# Exploring a nanobody interface with bovine GLIPR1-like protein 1

A phenylalanine presents its aromatic ring from a helix of the target, GLIPR1-like protein 1 of Bos taurus. The same helical stretch carries a methionine and several charged side chains, with strands and loops completing the site. The binder is a nanobody (VHH) of 122 residues.

Target sequence: PPKAPSITNDRFIEECLRLHNEARTNVSPPAADMKYMSWDEALAKTAEAWAKKCKFIHNSCSSKSFKCHPTFQYAGENLWLGPLTISAAKFAINMWYDERKFYDFNTRSCSQVCGHYTQVVWAYSYKVGCAVAVCPNLGSPDSALLVCNYAPAGNYPNMSPYTNGTPCSMCQGDTCENNLCRNKERDKSQRYPNWNPS

Starting nanobody: AVQLQASGGGFVQPGGSLRLSCAASGFTSSIRASGWFRQAPGKEREFVSAILWASGTTYYADSVKGRFTISRDNSKNTVYLQMNSLRAEDTATYYCAAVASSYSGGILEFYWGQGTQVTVSS

Predicted starting complex, target first:
């Protein structure tokens, strides 16, 4: 049977980041303040622990201070369930982004479920960590649960995911790269060897 | 009741073509994605192709890329798989699948159709 990628696998990490940042670069209407999304080891560990439980429900840690991450108070979460036979990250993130068709930016309303999209393009959520687990109890022997956690948490009620405007016009001291606000300190990798979520 | 009806299978010689159809009925909300999987005797079910309903974005397993084309007709709630340059190793039962949100809660659910047999033999 196919194996789930490790949260330390460079190809998996690169694919998750590329797909998120491709979505964030290409939002319509354009975003003035979209931050580059970089990998966070602690979020990935939280996602892995949760994915391995093989429950298609949100992790309760997301609403509890510092329970999903040691230094971000709250985290967002996107879940995807499907077969493992192709890249789970690619299929999941593209399905999440496809919800943009249901989101009305002007009214901040969804004609159908679209919260996965709004989290993917939440401008101030600049860290992500994802994990995949094989979960035969969720349908078939190759059923895979993908979990992505985001920090700072997005999808606050009555807030737009980003500010409409000329790309990078509100980067506030960040540099602009590919329509994304980049900050060297914010975007660096950090290790969390003592973060061991259960 | 929700139904996915696959059709269009049959017997064909190597190098031939077939077109599978998967008609969806009984859905109370929009379909988000549709796809095709296949299972040969003694083998695990494998992914063949998928399409995202809103954007039209398509995906293919490496083994069928360049030979198979997935498409949809929104007016008929139907997804198609055009299979060209068929090979003996394409012999399998082909299953269609769909993802749709539930009417009442926005929860995404997977639905599987009945299989249609494709046999490629000289």
């Amino acid at each position: 049977p196919p194996k789930a990628p490790s949260i330390t696998n460079d190809r998996f990490i690169e694919e998750c980041l590329r797909l998120h940042n491709e979505a964030r670069t290409n939002v319509s209407p354009p975003a003035a303040d979209m931050k580059y999304m970089s990998w966070d080891e602690a979020l990935a560990k939280t996602a892995e622990a949760w994915a391995k439980k093989c429950k298609f429900i949100h992790n309760s840690c997301s609403s509890k201070s510092f329970k999903c991450h040691p230094t971000f108070q709250y985290a967002g979460e996107n879940l995807w369930l499907g077969p493992l036979t192709i890249s789970a990250a690619k299929f999941a993130i593209n399905m999440w982004y496809d919800e943009r068709k249901f989101y009305d930016f002007n009214t901040r309303s969804c004609s159908q479920v679209c919260g996965h999209y709004t989290q993917v393009v939440w401008a101030y959520s600049y860290k992500v960590g994802c994990a995949v687990a094989v979960c035969p109890n969720l349908g078939s022997p190759d059923s895979a649960l993908l979990v992505c956690n985001y920090a700072p948490a997005g999808n606050y009620p009555n807030m737009s995911p980003y500010t409409n405007g000329t790309p990078c016009s509100m980067c506030q001291g960040d540099t602009c790269e590919n329509n994304l606000c980049r900050n060297k300190e914010r975007d660096k990798s950090q290790r969390y060897p003592n973060w061991n979520p259960s | 009741a929700v139904q996915l009806q696959a059709s269009g299978g049959g017997f064909v010689q190597p190098g031939g073509s077939l077109r599978l159809s998967c008609a969806a009925s009984g859905f109370t909300s929009s379909i988000r994605a549709s796809g095709w999987f296949r299972q040969a005797p003694g083998k695990e079910r494998e992914f063949v192709s998928a399409i995202l309903w809103a954007s039209g974005t398509t995906y293919y397993a490496d083994s069928v890329k360049g030979r198979f084309t997935i498409s949809r007709d929104n007016s008929k709630n139907t997804v198609y798989l055009q299979m060209n340059s068929l090979r003996a190793e394409d012999t399998a039962t082909y299953y269609c699948a769909a993802v749709a949100s539930s009417y009442s809660g926005g929860i995404l659910e997977f639905y599987w159709g009945q299989g249609t047999q494709v046999t490629v033999s000289s």

Residues are numbered sequentially along each chain, without an antibody numbering scheme. Every structure and effect described here is computed, and none has been confirmed by experiment. Each mutant is made from the running best, which at first is the starting nanobody.

## 1. Ala54 to Asp

What does changing Ala54 to Asp do to binding? Predicted binding suffers greatly, and the replacement is dropped.

Ala54, in the binder's CDR2, rests against target Lys101. With aspartate there, the complex cannot be modelled reliably. An acid beside a lysine might seem attractive, but target Asp98 is also close, so charge repulsion is a plausible cause.

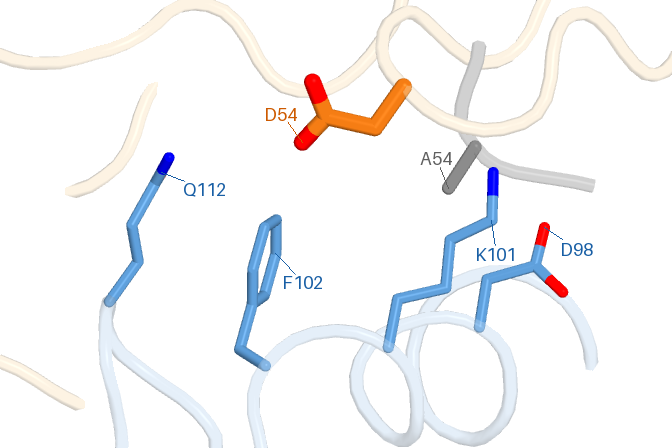
Binder Ala54 to Asp, with the old side chain in gray, the new one in orange, and target Asp98, Lys101, Phe102 and Gln112 in blue. Throughout, dashed lines are the polar contacts of just the one model drawn; a bond that most other predictions lack is treated as absent in the text.

## 2. Arg32 to Gln, Trp53 to Tyr and Gly105 to Phe

Imagine a binder that differs from the running best only by Arg32 to Gln, Trp53 to Tyr and Gly105 to Phe. How does its affinity compare? It is predicted to be lower, so the starting design stays.

Arg32 in CDR1 forms a salt bridge with target Glu99 and lies against target Phe102. Trp53 in CDR2 and Gly105 in CDR3 only graze target Asp98 and Val113, respectively. The mutant has no dependable placement on the target. Losing the arginine's charge is a reasonable suspect, though the three replacements cannot be separated.

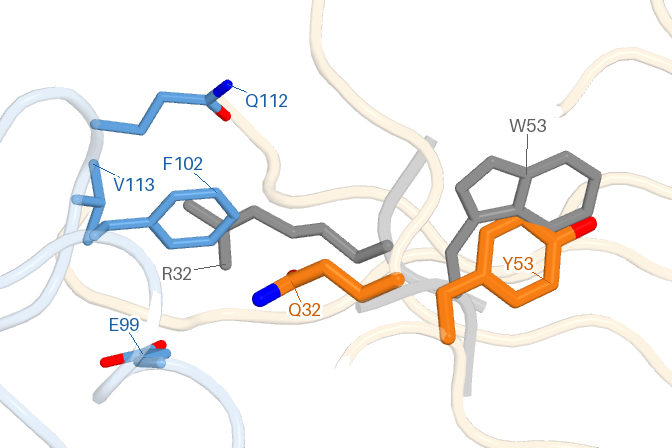
Binder Arg32 to Gln and Trp53 to Tyr, with target Glu99, Phe102, Gln112 and Val113.

## 3. Ser55 to Lys

Does the Ser55 to Lys mutant lose or gain affinity? It loses a great deal of predicted affinity and is set aside.

Ser55 in CDR2 hydrogen-bonds to target Asp98 through both backbone and side chain. Lysine could in principle pair with that acid, yet no trustworthy complex emerges. A small hydroxyl probably fits a close geometry that a long, charged chain cannot.

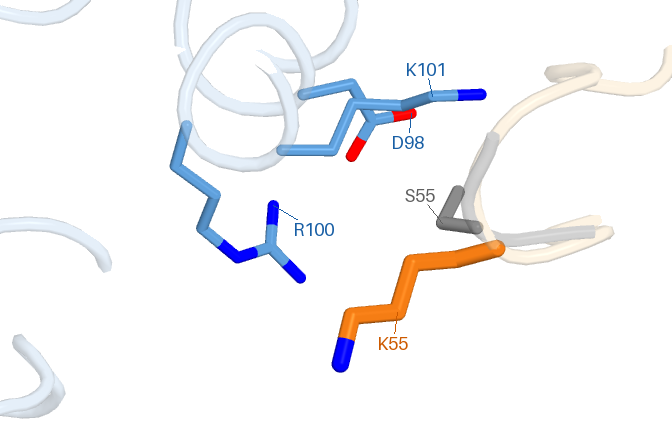
Binder Ser55 to Lys, with target Asp98, Arg100 and Lys101.

## 4. Ser30 to Arg, Ala33 to Met and Trp53 to Tyr

Would Ser30 to Arg, Ala33 to Met and Trp53 to Tyr make binding worse or better? Neither, by prediction, and the running best stands.

In CDR1, Ser30 hydrogen-bonds to target Gln112, whereas Arg30 finds no lasting partner. Ala33 touches target Met95, and Met33 reaches target Phe91 as well. Tyr53 skims target Asp98 as the tryptophan does. Among other shifts, binder Ala54 gains a backbone hydrogen bond to target Lys101, and binder Tyr59 stops packing against target Asn94. Gains and losses may be cancelling.

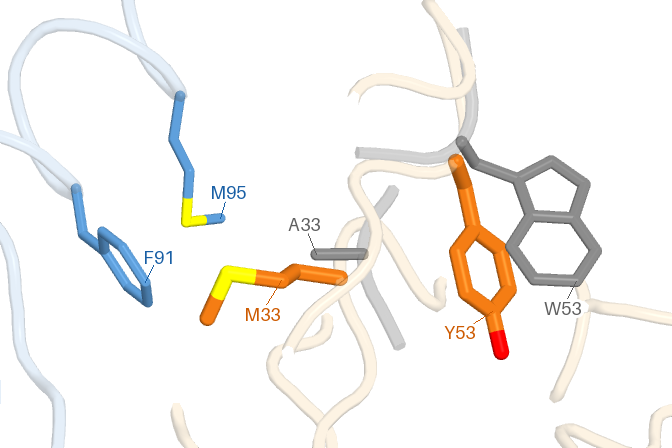
Binder Ala33 to Met and Trp53 to Tyr, with target Phe91 and Met95.

## 5. Ser104 to Asp

Is complex formation favoured or disfavoured by Ser104 to Asp? It is slightly favoured in the prediction, and this mutant becomes the running best.

Neither serine nor aspartate at this CDR3 position keeps in touch with the target, so the contacts do not explain the small gain.

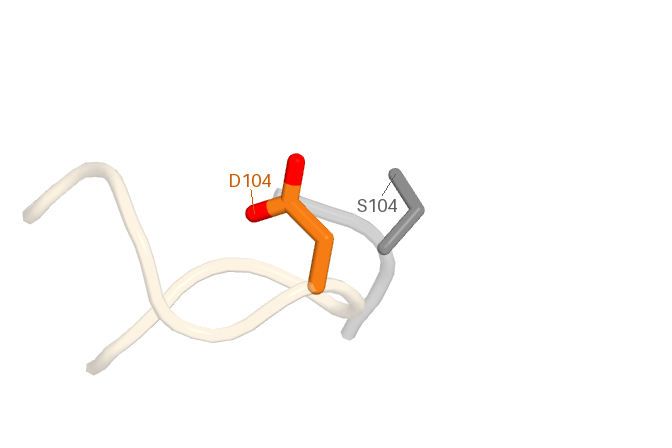
Binder Ser104 to Asp, with the old binder laid onto the new pose and no target residue near enough to draw.

## 6. Ala50 to Val, Gly105 to Tyr and Leu108 to Met

What is the effect of Ala50 to Val, Gly105 to Tyr and Leu108 to Met? Modelled binding is essentially unaltered, and none is carried forward.

Val50 in CDR2 meets target Phe91 just as alanine does. In CDR3, Tyr105 exchanges glycine's faint touch on target Val113 for packing and a backbone hydrogen bond with target His58. Leu108 only brushes target Phe56, Leu81 and Met95, while Met108 settles against target Trp80, Met95, Trp96 and Glu99 and bonds backbone to backbone with Leu81. The contacts look richer and leave the lack of improvement unexplained.

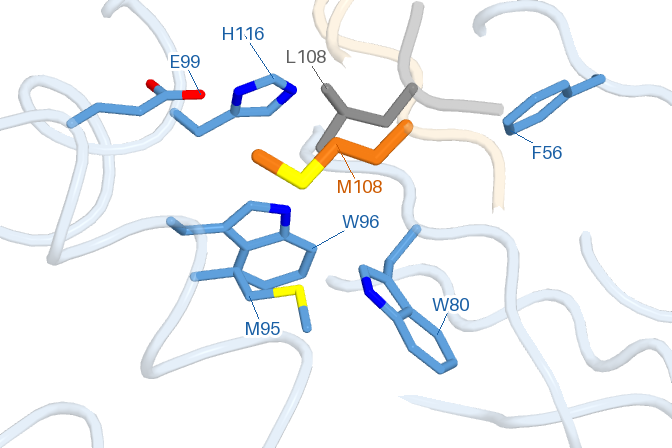
Binder Leu108 to Met, with target Phe56, Trp80, Met95, Trp96, Glu99 and His116.

## 7. Ser30 to Arg, Thr57 to Ile and Ile107 to Ala

Suppose the running best takes on Ser30 to Arg, Thr57 to Ile and Ile107 to Ala. How does affinity compare? The computed affinity is roughly unchanged, and the mutant is not kept.

Arg30 reduces serine's hydrogen bond with target Gln112 to a glancing contact. Position 57 in CDR2 has no steady partner either way, and position 107 in CDR3 still meets target Phe56 as alanine. Binder Ser29 and Arg32 pick up hydrogen bonds to Gln112, while Arg32 loses its salt bridge with target Glu99. CDR1 appears to trade one polar arrangement for another of similar worth.

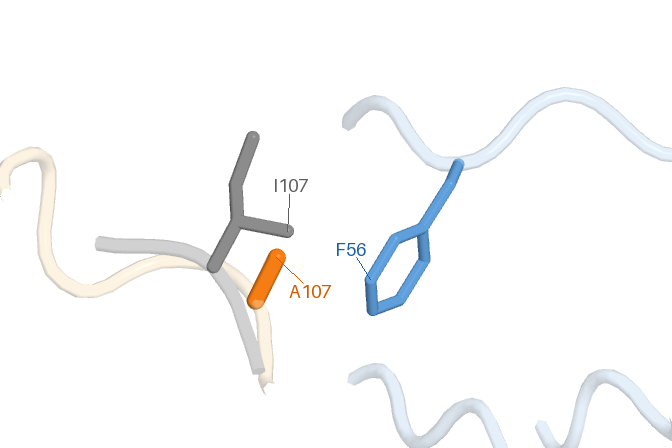
Binder Ile107 to Ala, with target Phe56.

## 8. Ser30 to Asn, Ala33 to Leu and Gly105 to Glu

Is affinity lost or gained with Ser30 to Asn, Ala33 to Leu and Gly105 to Glu? A large gain is predicted, and all three join Asp104 in the running best.

Asn30 keeps the hydrogen bond to target Gln112, and Glu105, like glycine, hardly reaches target Val113. Position 33 moves from target Met95 to target Phe91, whose ring is a natural partner for leucine. Binder Arg32 shifts its packing from target Phe102 to Met95. In CDR3, Tyr103 gains a hydrogen bond to the backbone of target Ser111, and Leu108 closes on target Phe56. This mutant alone cannot show which replacement matters.

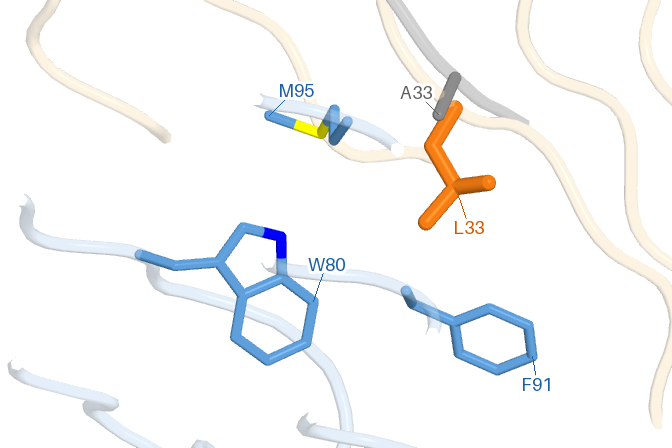
Binder Ala33 to Leu, with target Trp80, Phe91 and Met95.

## 9. Ser29 to Gly

Would Ser29 to Gly make the nanobody worse or better at binding? It is expected to be neither, so serine stays.

This CDR1 position holds no regular contact with the target in either form. Binder Tyr103 loses its contacts with target Ser111 and Gln112, which suggests that they contribute little.

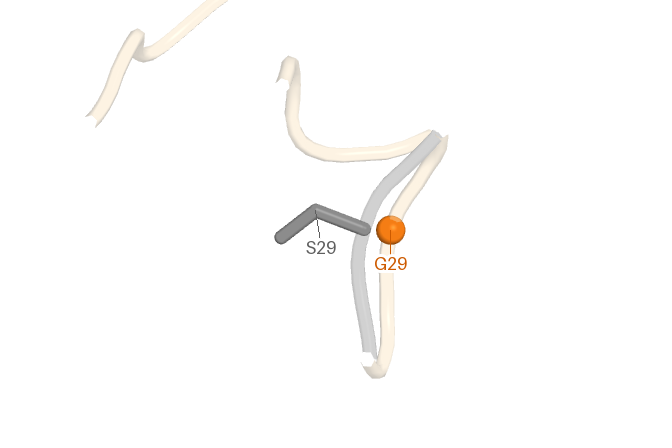
Binder Ser29 to Gly, with no target residue close enough to show.

## 10. Ala50 to His, Ser55 to Tyr and Tyr59 to Gln

Do Ala50 to His, Ser55 to Tyr and Tyr59 to Gln favour or disfavour the complex? They are predicted to disfavour it strongly and are discarded.

All three lie in CDR2. Beforehand, Ala50 sits against target Phe91, Ser55 bonds to target Asp98, and Tyr59 lies along target Lys90, Phe91 and Asn94, hydrogen-bonding to the last. The mutant's position on the target is too uncertain to read. Crowding at the two small positions or loss of the aromatic ring at 59 could each be responsible.

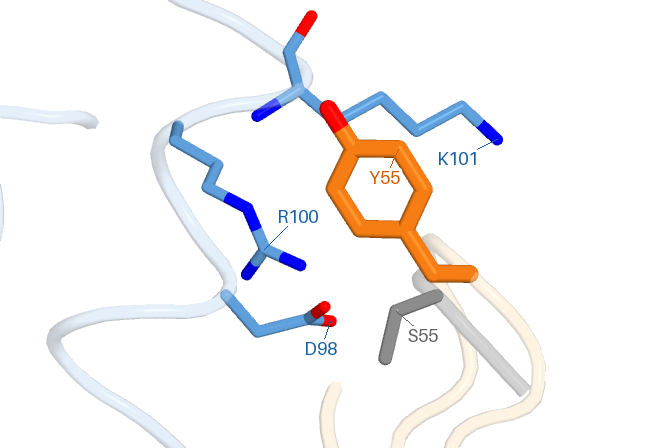
Binder Ser55 to Tyr, with target Asp98, Arg100 and Lys101.

## 11. Ser55 to Lys

How does Ser55 to Lys affect binding in the present running best? Computed binding again suffers severely, and serine is retained.

Serine's hydrogen bonds to target Asp98 once more give way to a complex that cannot be placed with confidence. The same result in two backgrounds points to a local requirement, which the gains elsewhere do not offset.

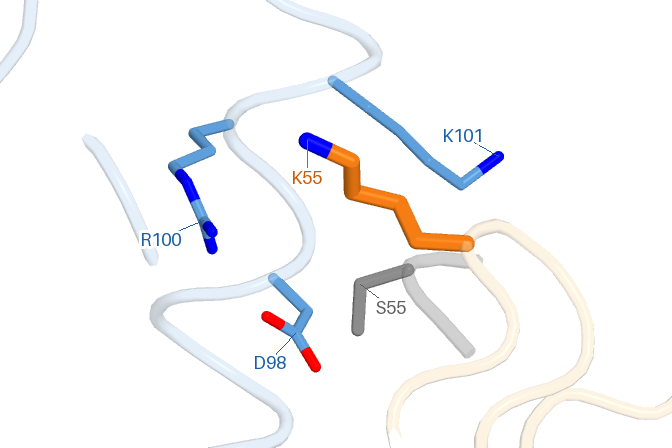
Binder Ser55 to Lys, beside target Asp98, Arg100 and Lys101.

## 12. Asn30 to Ser

If the only difference from the running best is Asn30 to Ser, how does affinity compare? Predicted affinity is comparable, and Asn30 remains.

Restoring serine weakens the hydrogen bond with target Gln112 to a light touch, but binder Arg32 gains its own bond to Gln112, perhaps compensating. Asparagine therefore seems unnecessary for the large gain in mutant 8.

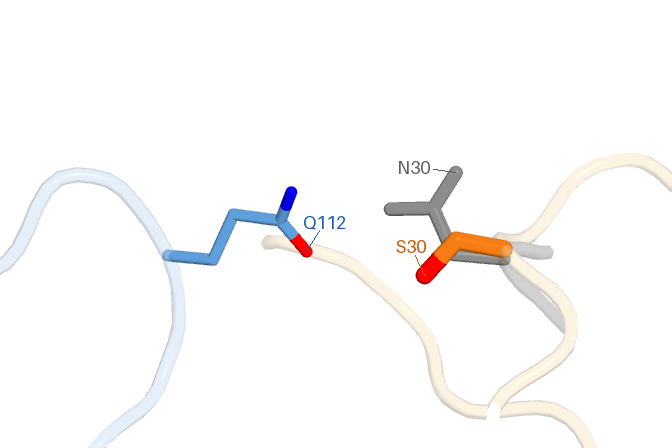
Binder Asn30 to Ser, with target Gln112.

## 13. Leu33 to Ala

Does Leu33 to Ala cost affinity or add to it? It costs a great deal of modelled affinity, so leucine is kept.

Alanine gives up target Phe91 and returns to target Met95. Binder Arg32 loses its hold on Met95, and binder Phe37 parts from target Thr85. This reversal isolates Leu33 as a major contributor to mutant 8. Simply reaching Phe91 may not suffice, since Met33 does so in mutant 4 without a net gain. Leucine's branched shape may fit better, or the other replacements in that mutant may mask a benefit.

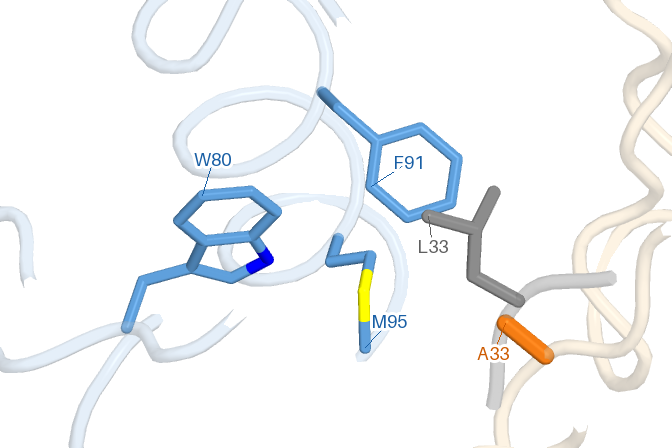
Binder Leu33 to Ala, with target Trp80, Phe91 and Met95.

## 14. Val99 to Ile

Would Val99 to Ile leave binding worse or better? Better, according to the prediction, and the mutant becomes the running best.

Val99 in the binder's CDR3 contacts target Met95. Isoleucine keeps that contact and extends to Trp80 and Gly82 on a target strand. Binder Arg32 regains target Phe102 while losing a hydrogen bond to the backbone of Met95. The extra carbon probably fills nonpolar space between the target's helix and strand.

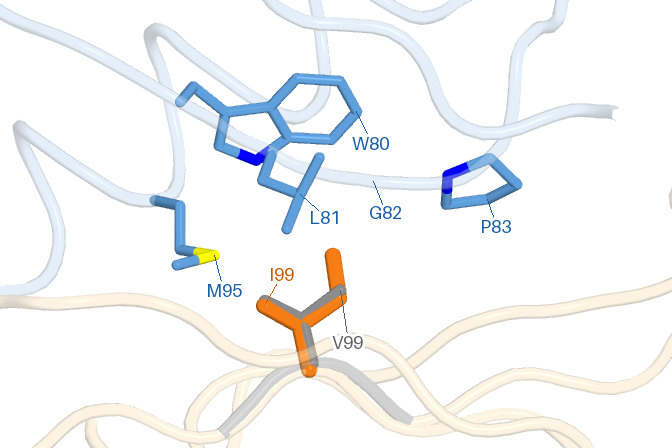
Binder Val99 to Ile, with target Trp80, Leu81, Gly82, Pro83 and Met95.

## Which design comes out best?

Mutant 14 is the overall best, with far better predicted binding than the start and a confidently modelled interface. It carries Ser30 to Asn, Ala33 to Leu, Val99 to Ile, Ser104 to Asp and Gly105 to Glu.

Final sequence: AVQLQASGGGFVQPGGSLRLSCAASGFTSNIRLSGWFRQAPGKEREFVSAILWASGTTYYADSVKGRFTISRDNSKNTVYLQMNSLRAEDTATYYCAAIASSYDEGILEFYWGQGTQVTVSS

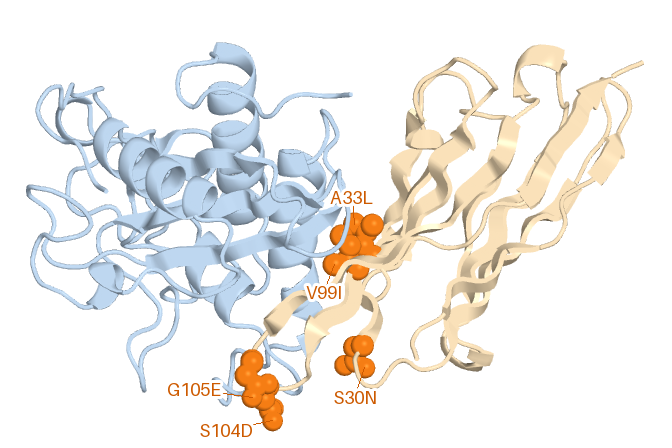
The whole final complex, with the target in pale blue, the binder in pale orange and the side chains that differ from the start as orange spheres.

## What does this target want from a binder?

The predictions favour branched, nonpolar side chains against the target's hydrophobic patch: leucine at binder position 33 for target Phe91, and isoleucine at binder position 99 for target Trp80, Gly82 and Met95. Binder Phe47, Ala50 and Tyr59 also surround Phe91, while binder Phe37, Leu108 and Phe110 cover the target strand from Trp80 to Pro83, though none of these is tested alone.

On the polar side, they favour small residues near target Asp98, with serine at binder position 55 for hydrogen bonding and alanine at 54. Keeping binder Arg32 opposite target Glu99 looks prudent, on weaker evidence. Binder position 30 accepts serine or asparagine, Asp104 brings a slight, unexplained benefit, and Glu105 has no demonstrated value of its own.

The predictions argue against aspartate at binder position 54, lysine at 55, and the combined remodelling of 50, 55 and 59 tried here. They also give no reason to pursue contacts for their own sake, since a mutant with broader CDR3 packing fares no better.